Mutations in a minibinder against acyl-homoserine-lactone synthase

Target, an acyl-homoserine-lactone synthase from Alphaproteobacteria: MLHIVETPIRSACTDLLDRMHELRARVFHDRLQWNVSVQDGKEIDAFDAADPLYLLSVNEETGRLEGSVRLLPTTGPNMLRDVFSVLLPTGTTVESPIIWESSRFCIEPDMAHMGEGRIHKVTTELLSGLVEVGLLAGLSHIVSVYDARMSRIFKASDCKAEVIGMPTKIGRVLTYAGLFEISEAVRDRIASKGGITTPVLSPTGVKGLLAA

Starting binder, 94 residues: MSFEEIEEAFERQIEKMAEWFESKGNISSDEKASYLMRLFDQLKAYGDKERVARFIERLIDKAERKGNERLAELFREVKRRFVERYGLSERFLR

The two are predicted to dock like this:
């Protein structure tokens, strides 16, 4: 079940957000060894202060946070514009009130709590949830900066990307910028591939989005 | 989820979009209307064309009450486009 956390309710969700930042540390610092800052077991970057929306996958039986992804409007600070603009053709930008950026897509790596089937379920839930949020927010696309690992996940989920600009090696990692269409057809395709028959956004998560 | 709840989400996005239009200062009236039409086209999928037209009327009223005549004019143009596109009663154009 996905929870939506954004500015109006963020202060009421401090425990859940702390667990998300701890999850990001386990994935991006501990597992993937990305060059990210970790303080007190939490991975936080400058874009967490840029009024993001978070999708958080919570296990309804255990209450455990099992996955997360961050969304930022492309009309404000975001990673493609401010860190990875080298991926774009010279003199171009991705800035639109109907395009948001996703980043920090991660799943709990602890195999004691996650089996392969659970990892697949949470991954598909988050991808479907991104499209569901996009539909509710009136988006045409979501843009993402991603690597080969995420590219394989997108392909396995029928998540078709239009690569923009030129894939570029940043450090040791071949890095892409891709546009992902938001439509009911895309939502249905991803849901069908993942065996999802009902919306993934919780009623509480949808009310949080509406109340903001 | 009720149509009223979806309307509230779309209204917040419309408000953010209007703020962005102000901050940029170089977006044409046609471009602004096109962005707004996209949102109303999507909102129609959750309800019906008459409910969306009445929602736009409420946005016009709100802009007028706040003295924002430029935004009110933009919403009137968008209502005109929506009524024409979906074949709504001409009473919405009064």
């Amino acid at each position: 079940m996905l929870h939506i956390v954004e500015t109006p309710i963020r202060s009421a969700c401090t425990d859940l957000l702390d667990r998300m930042h701890e999850l990001r540390a386990r994935v991006f610092h501990d597992r993937l060894q990305w060059n990210v800052s970790v303080q007190d077991g939490k991975e936080i970057d400058a874009f967490d202060a840029a009024d993001p929306l978070y999708l958080l996958s919570v296990n309804e039986e255990t209450g455990r946070l099992e996955g997360s992804v961050r969304l930022l409007p492309t009309t404000g600070p975001n990673m493609l514009r401010d860190v990875f603009s080298v991926l774009l053709p010279t003199g171009t930008t991705v800035e639109s009130p109907i395009i948001w950026e996703s980043s920090r897509f991660c799943i709990e790596p602890d195999m004691a709590h996650m089996g392969e089937g659970r990892i697949h379920k949470v991954t598909t839930e988050l991808l479907s949830g991104l499209v569901e949020v996009g539909l509710l927010a009136g988006l045409s696309h979501i843009v993402s900066v991603y690597d080969a690992r995420m590219s394989r996940i997108f392909k396995a989920s029928d998540c078709k990307a239009e690569v923009i600009g030129m894939p570029t090696k940043i450090g040791r990692v071949l890095t892409y910028a891709g546009l992902f269409e938001i439509s009911e057809a895309v939502r249905d395709r991803i849901a069908s591939k993942g065996g999802i028959t009902t919306p993934v956004l919780s009623p509480t998560g949808v009310k949080g989005l509406l109340a903001a | 989820m009720s149509f009223e709840e979806i309307e509230e989400a779309f209204e917040r996005q419309i408000e953010k979009m209007a703020e962005w239009f102000e901050s940029k200062g170089n977006i044409s009236s046609d471009e602004k209307a096109s962005y707004l039409m996209r949102l109303f086209d999507q909102l129609k999928a959750y309800g019906d064309k008459e409910r969306v037209a009445r929602f736009i009327e409420r946005l016009i009223d709100k802009a007028e009450r706040k003295g924002n005549e430029r935004l009110a004019e933009l919403f009137r143009e968008v209502k005109r486009r929506f009524v024409e596109r979906y074949g709504l009663s001409e009473r919405f154009l009064r």

The site is a largely nonpolar patch of the target around Pro97, Ile98, Leu136 and Ala137, with accessible backbone at Gly138 and Leu139 and the acidic Glu95 and Glu184 nearby. The starting binder covers it with two helices, and helix 1 also reaches the target's C-terminal tail around Leu210.

All structures and outcomes here are computed predictions, untested by experiment. Each variant is built on and compared with the baseline, meaning the best design so far, and mutations are always in the binder.

Variant 1. Valine in place of Met17, tyrosine in place of Gln42 and arginine in place of Ala45 give a large predicted loss. In the baseline, Met17 on helix 1 rests against target Pro97, while on helix 2 Gln42 hydrogen-bonds to the backbone of target Gly138 and Ala45 grazes target Glu184. The variant has no reliable binding position. Valine may be too short or tyrosine too bulky, but the effects cannot be separated, and the starting design remains the baseline.

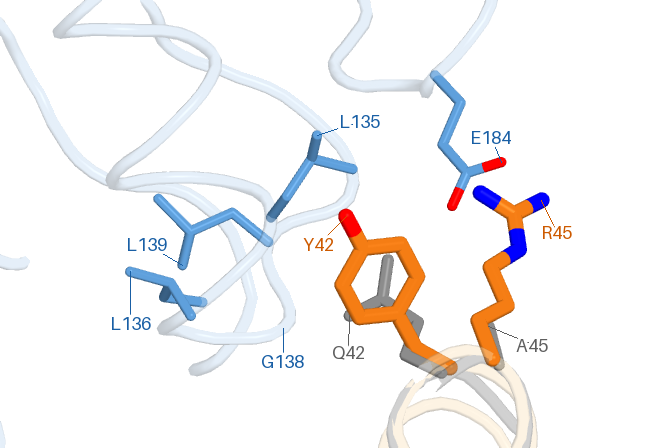
Tyrosine in place of Gln42 and arginine in place of Ala45, overlaid on the baseline pose near target Gly138 and Glu184, with old side chains gray, new ones orange and target residues blue. Throughout, dashed lines are the polar contacts of just the one model drawn; the text follows the consensus of the predictions, so the two can differ.

Variant 2. With glutamate in place of Arg12 and methionine in place of Arg38, predicted affinity decreases sharply. Both arginines hydrogen-bond to target backbone, Arg12 at Leu209 and Leu210 and Arg38 at Leu139. Neither new side chain can donate such a bond, which may be why no convincing complex emerges.

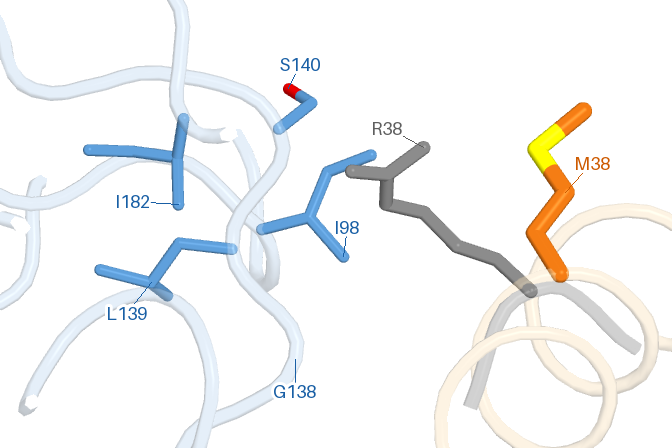
Methionine in place of Arg38, overlaid on the baseline pose near target Ile98, Leu139 and Ser140.

Variant 3. Arginine in place of Glu8, paired with valine in place of Met37, underperforms badly in silico. Neither original residue has a steady contact with the target, so the contacts do not explain why the binder can no longer be placed with confidence.

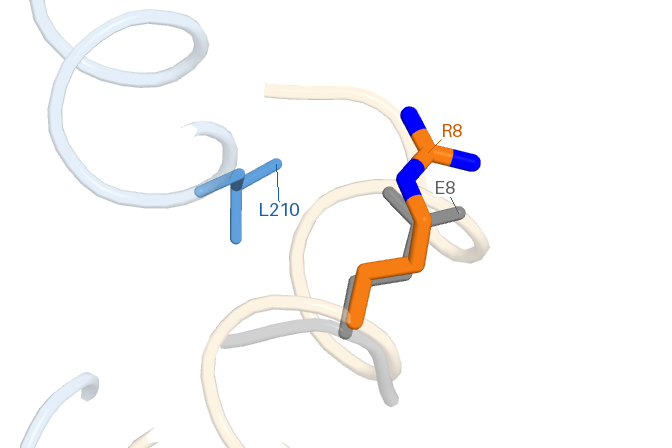
Arginine in place of Glu8, overlaid on the baseline pose near target Leu210.

Variant 4. Asparagine in place of Trp20 and serine in place of Leu39 bring a steep predicted loss. Trp20 lies across target Thr75, Glu95 and Pro97 and hydrogen-bonds to the glutamate, while Leu39 sits against target Gly138. Small polar side chains probably cannot cover the same surface, and the binder's placement becomes uncertain.

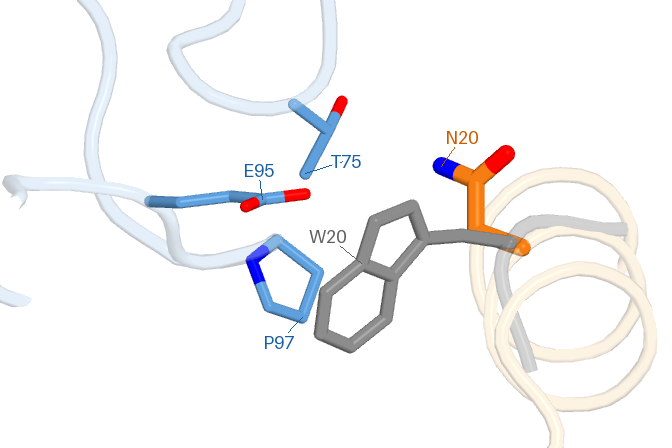
Asparagine in place of Trp20, overlaid on the baseline pose near target Thr75, Glu95 and Pro97.

Variant 5. Glutamate in place of Arg12 comes with tryptophan in place of Tyr35, and predicted affinity decreases greatly. Baseline Tyr35 lies on target Pro97 and Ile98, where a larger ring may not fit, and glutamate cannot reproduce the arginine's bonds to the target's tail. With no dependable pose to inspect, either mutation could be responsible.

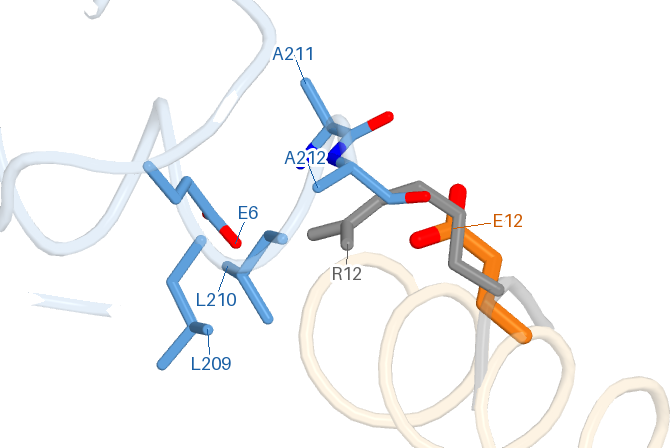
Glutamate in place of Arg12, with target Glu6 and Leu209 through Ala212.

Variant 6. Methionine in place of Lys16 and isoleucine in place of Tyr46 produce a large predicted loss. Lys16 has no steady partner in this baseline, whereas Tyr46 leans on target Leu136. Altered packing there or the loss of a positive charge might matter, but the modelled complex is too uncertain to tell.

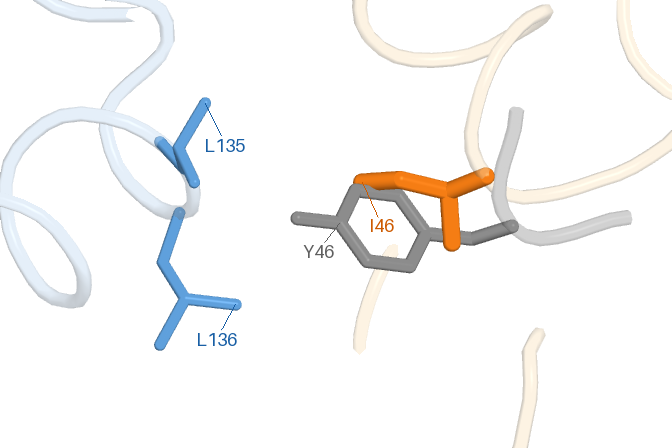
Isoleucine in place of Tyr46, with target Leu135 and Leu136.

Variant 7. Carrying valine in place of Arg12 and arginine in place of Tyr35, the binder underperforms by a wide margin in silico. It settles into no clear pose. Valine cannot make the arginine's hydrogen bonds, and position 35 now brings a charge to the nonpolar target residues Pro97 and Ile98, so both mutations plausibly cost something.

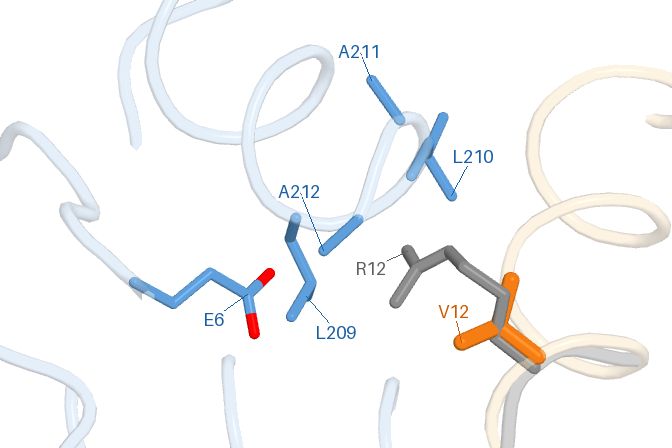
Valine in place of Arg12, overlaid on the baseline pose near target Glu6 and Leu209 through Ala212.

Variant 8. Methionine in place of Phe10 and lysine in place of Ala45 give a predicted gain. Lys45 forms a salt bridge with target Glu184, which alanine scarcely reaches, while Met10 only brushes target Leu136, where phenylalanine packs. Binder Met1 and Ile6 now lie against that leucine. Binder Arg12 gains a salt bridge with target Glu6, and some contacts with the target's tail disappear. The Lys45 charge pair is an appealing explanation, though it is not tested alone. Both mutations enter the baseline.

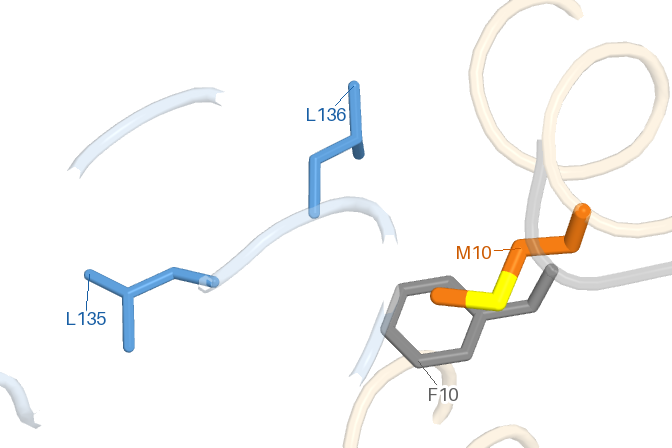
Methionine in place of Phe10, with target Leu135 and Leu136.

Variant 9. With arginine in place of Glu8 and histidine in place of Leu39, predicted affinity increases. His39 keeps the contact leucine now makes with target Ala137 and adds a hydrogen bond to its backbone. Position 8 trades packing on target Leu210 for a faint contact with target Glu6. The whole binder shifts: its Met10 reaches target Ala137, its Arg12 leaves target Glu6 for Asp51, and its Lys16 bonds to that aspartate's backbone. The gain may owe as much to this repositioning as to either side chain. Both mutations are carried forward. Since Arg8 is tolerated here, Val37 becomes the likelier culprit in variant 3, although the backgrounds differ.

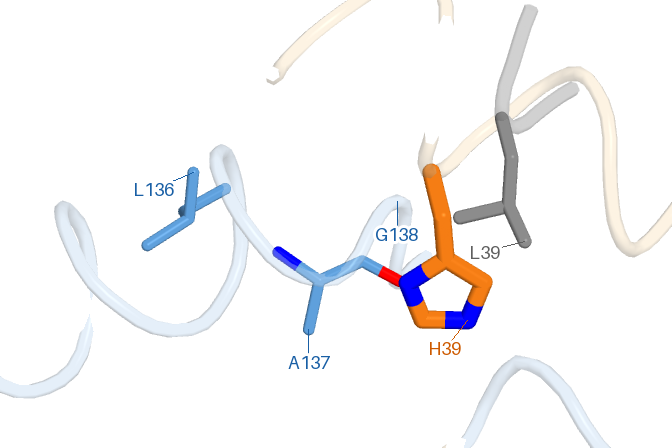
Histidine in place of Leu39, with target Leu136, Ala137 and Gly138.

Variant 10. Glutamate in place of Met10, tyrosine in place of His39 and glutamate in place of Lys45 lead to a heavy predicted loss. Met10 now nestles among target Trp100, Leu136 and Ala137, likely a poor setting for a charge. Glu45 would face target Glu184 with a like charge, and tyrosine may not preserve histidine's backbone bond. Any of these could account for the lack of a credible pose.

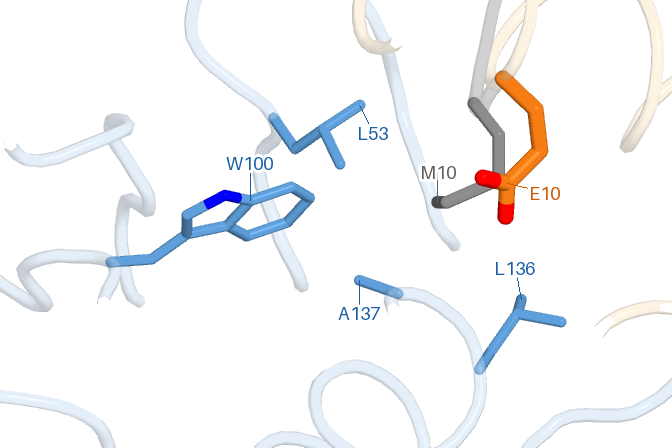
Glutamate in place of Met10, overlaid on the baseline pose near target Leu53, Trp100, Leu136 and Ala137.

Variant 11. Leucine in place of Lys16, together with proline in place of Leu43, underperforms severely in silico. Lys16 donates hydrogen bonds to the backbone of target Ala50 and Asp51, which leucine's side chain cannot do. Leu43 hardly meets target Leu136, but proline lacks the backbone NH a helix relies on and may distort helix 2. No binding position is predicted reliably.

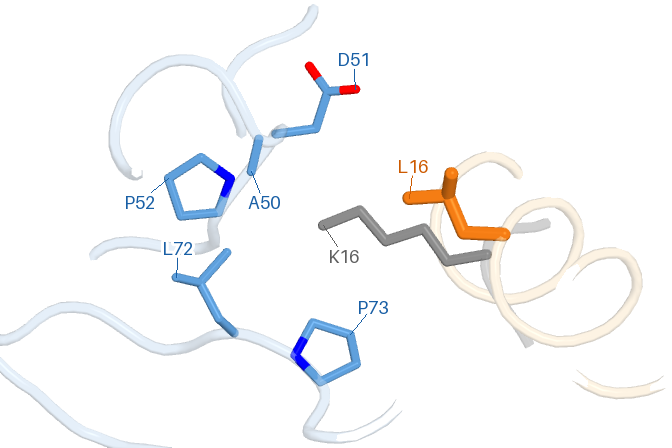
Leucine in place of Lys16, overlaid on the baseline pose near target Ala50, Asp51 and Pro73.

Variant 12. Given isoleucine in place of Leu43 and arginine in place of Tyr46, predicted affinity decreases steeply. Both original residues face target Leu136, with Tyr46 making the fuller contact. The complex becomes ill defined, perhaps because a charge suits that leucine poorly or because beta-branched isoleucine sits less comfortably in the helix.

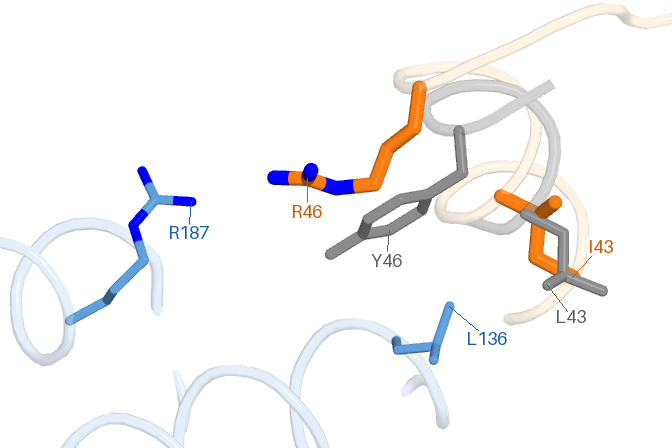
Arginine in place of Tyr46 and isoleucine in place of Leu43, overlaid on the baseline pose near target Leu136 and Arg187.

Variant 13. Threonine in place of Met1 and asparagine in place of Ala9 give a predicted loss. At the binder's N terminus, Met1 rests on target Ile4 and shares a backbone-to-backbone hydrogen bond with target Ser202, whereas Thr1 holds no steady contact. The pose shifts, with Asn9 pressing on target Glu6 and Leu53, which alanine only skims, and binder Tyr46 reaching target Val206. These additions apparently do not make up for the released terminus, or asparagine may carry its own cost.

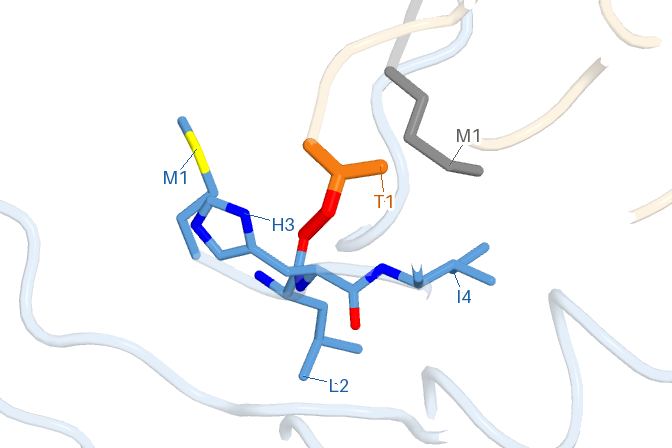
Threonine in place of binder Met1, with the old binder overlaid on the new pose near target Met1 through Ile4.

Variant 14. Arginine in place of Ala9 joins tryptophan in place of Tyr35, for a large predicted loss. Ala9 just touches target Glu6 and Leu53, so arginine may lack room despite the nearby acid, though no trustworthy pose confirms this. Both variants with Trp35 fare badly, hinting that target Pro97 and Ile98 suit tyrosine better, but neither isolates it.

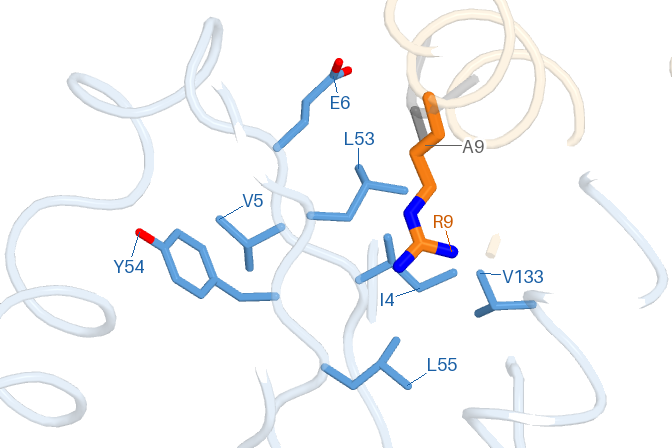
Arginine in place of Ala9, overlaid on the baseline pose near target Ile4, Glu6 and Leu53.

Variant 15. With asparagine in place of Arg12 and histidine in place of Arg38, the binder greatly underperforms in silico. In the baseline, Arg12 forms a salt bridge with target Asp51, and Arg38 lies along target Ile98 while bonding to the backbone of target Gly138. The shorter, largely neutral replacements probably cannot span these gaps, and the pose is left unresolved.

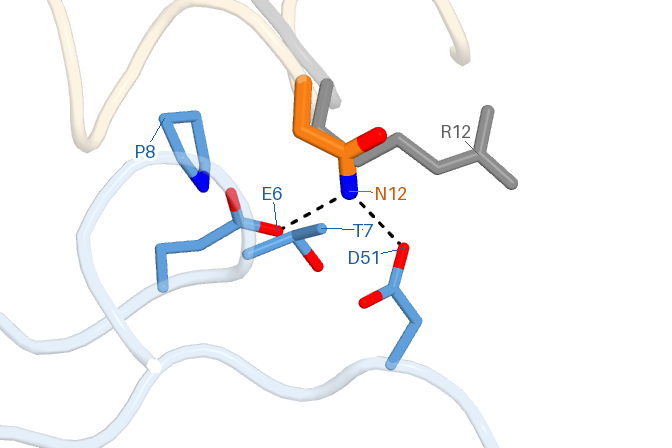
Asparagine in place of Arg12, with target Glu6, Pro8 and Asp51.

Variant 16. Isoleucine in place of Ala9 and leucine in place of Arg12 decrease predicted affinity. Ile9 gains packing on target Ile4, but Leu12 merely rests against target Glu6, and the salt bridge to target Asp51 is gone. Binder Lys16, Arg38 and Gln42 also lose some packing. Extra nonpolar contact seems a poor exchange for a positive charge between two target acids.

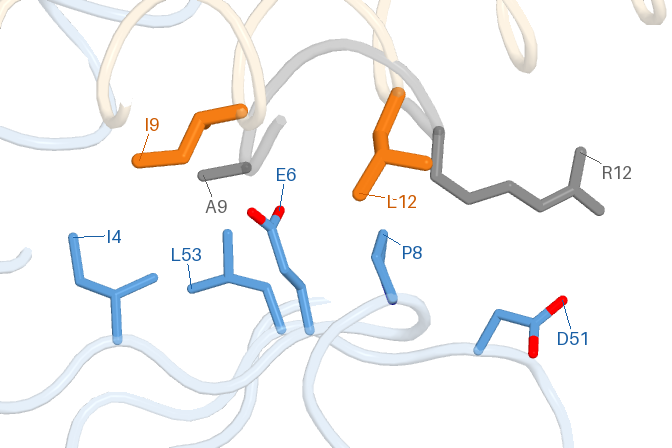
Isoleucine in place of Ala9 and leucine in place of Arg12, with target Ile4, Glu6, Asp51 and Leu53.

Variant 17. Alanine in place of Trp20 and lysine in place of Arg38 result in a large predicted loss. Alanine removes the ring covering target Thr75, Glu95 and Pro97, along with its hydrogen bond. Lysine keeps the charge but may not match arginine's fit at target Ile98 and Gly138. The binder finds no firm position, and because the missing ring could explain that alone, this says little about lysine.

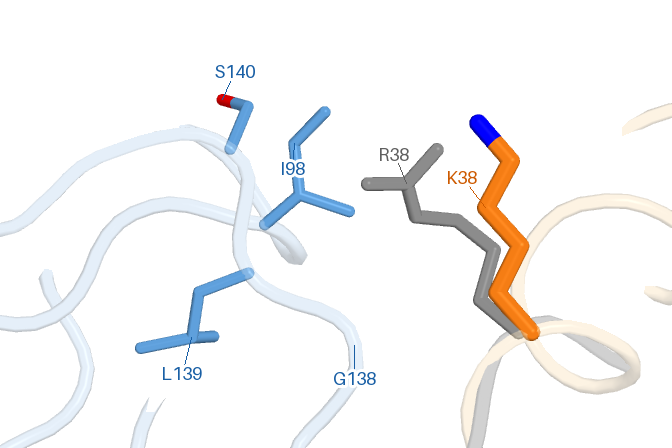
Lysine in place of Arg38, overlaid on the baseline pose near target Ile98, Gly138 and Leu139.

Variant 18. Tryptophan in place of Gln13, leucine in place of His39 and leucine in place of Tyr46 make a binder that far outperforms the baseline in silico. Gln13 touches target Leu53 and Trp100 and bonds to the backbone of target Asp51. Trp13 instead spreads across target Pro73, Pro97, Trp100 and Ala137, and hydrogen-bonds to the Ala137 backbone. Leu39 still packs on that alanine but gives up histidine's bond to it, and Leu46 retains only a light touch on target Leu136. Nearby, binder Arg12 moves its salt bridge from target Asp51 to Glu6, binder Lys16 pairs with Asp51, and binder Arg38 adds a bond to the backbone of target Leu139. Tryptophan offers the most visible explanation, but no variant separates it from the leucines. All three mutations are kept.

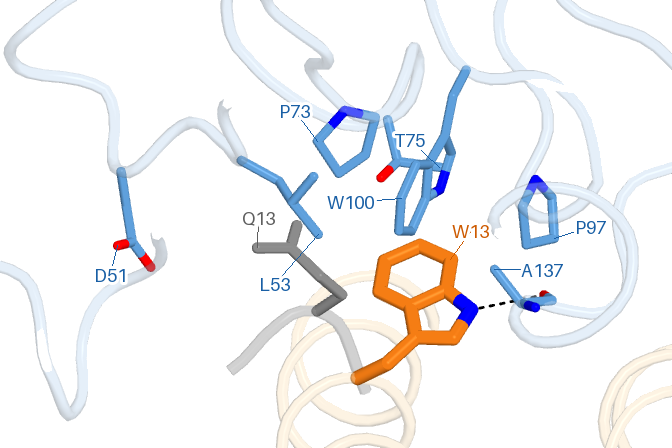
Tryptophan in place of Gln13, with target Pro73, Pro97, Trp100 and Ala137.

Variant 18 is the best design overall, with a large predicted gain over the start. It differs by Arg8, Met10, Trp13, Lys45 and Leu46, while position 39 is back to its original leucine.

Final binder: MSFEEIERAMERWIEKMAEWFESKGNISSDEKASYLMRLFDQLKKLGDKERVARFIERLIDKAERKGNERLAELFREVKRRFVERYGLSERFLR

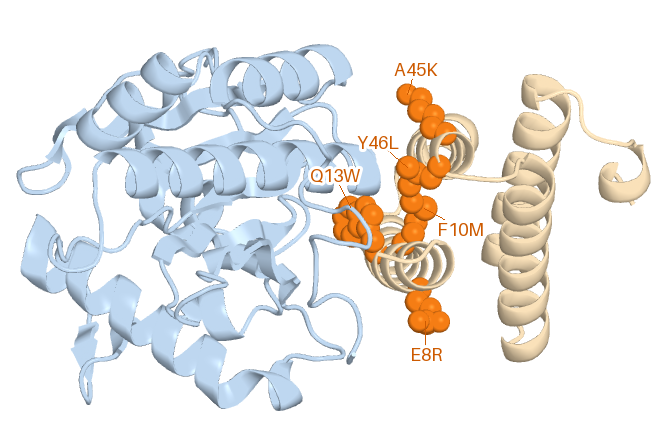
The final complex, with the target pale blue, the binder pale orange and side chains that differ from the start as orange spheres.

For this target, the predictions favor a nonpolar center built around target Pro97, covered by binder Trp13, Met17, Trp20 and Tyr35, with binder Leu39 and Gln42 against target Ala137 and Leu135. Large rings that also donate a hydrogen bond appear to suit binder positions 13 and 20.

Around that center, they favor long, positive side chains: binder Arg12, Lys16, Lys24 and Lys45 pair with target Glu6, Asp51, Glu95 and Glu184, respectively. The target's backbone offers further anchors, at Gly138 and Leu139 for binder Arg38 and at Ser202 for the backbone of binder Met1.

The predictions argue against shrinking binder Trp20 or Met1, removing the positive charge at 12, 16 or 38, or reversing it at 45. They also disfavor charges at 10, 35 and 46, which face nonpolar surface, as well as larger residues at 9 and proline in helix 2. Since every variant combines mutations, this overall pattern is better supported than the verdict on any single residue.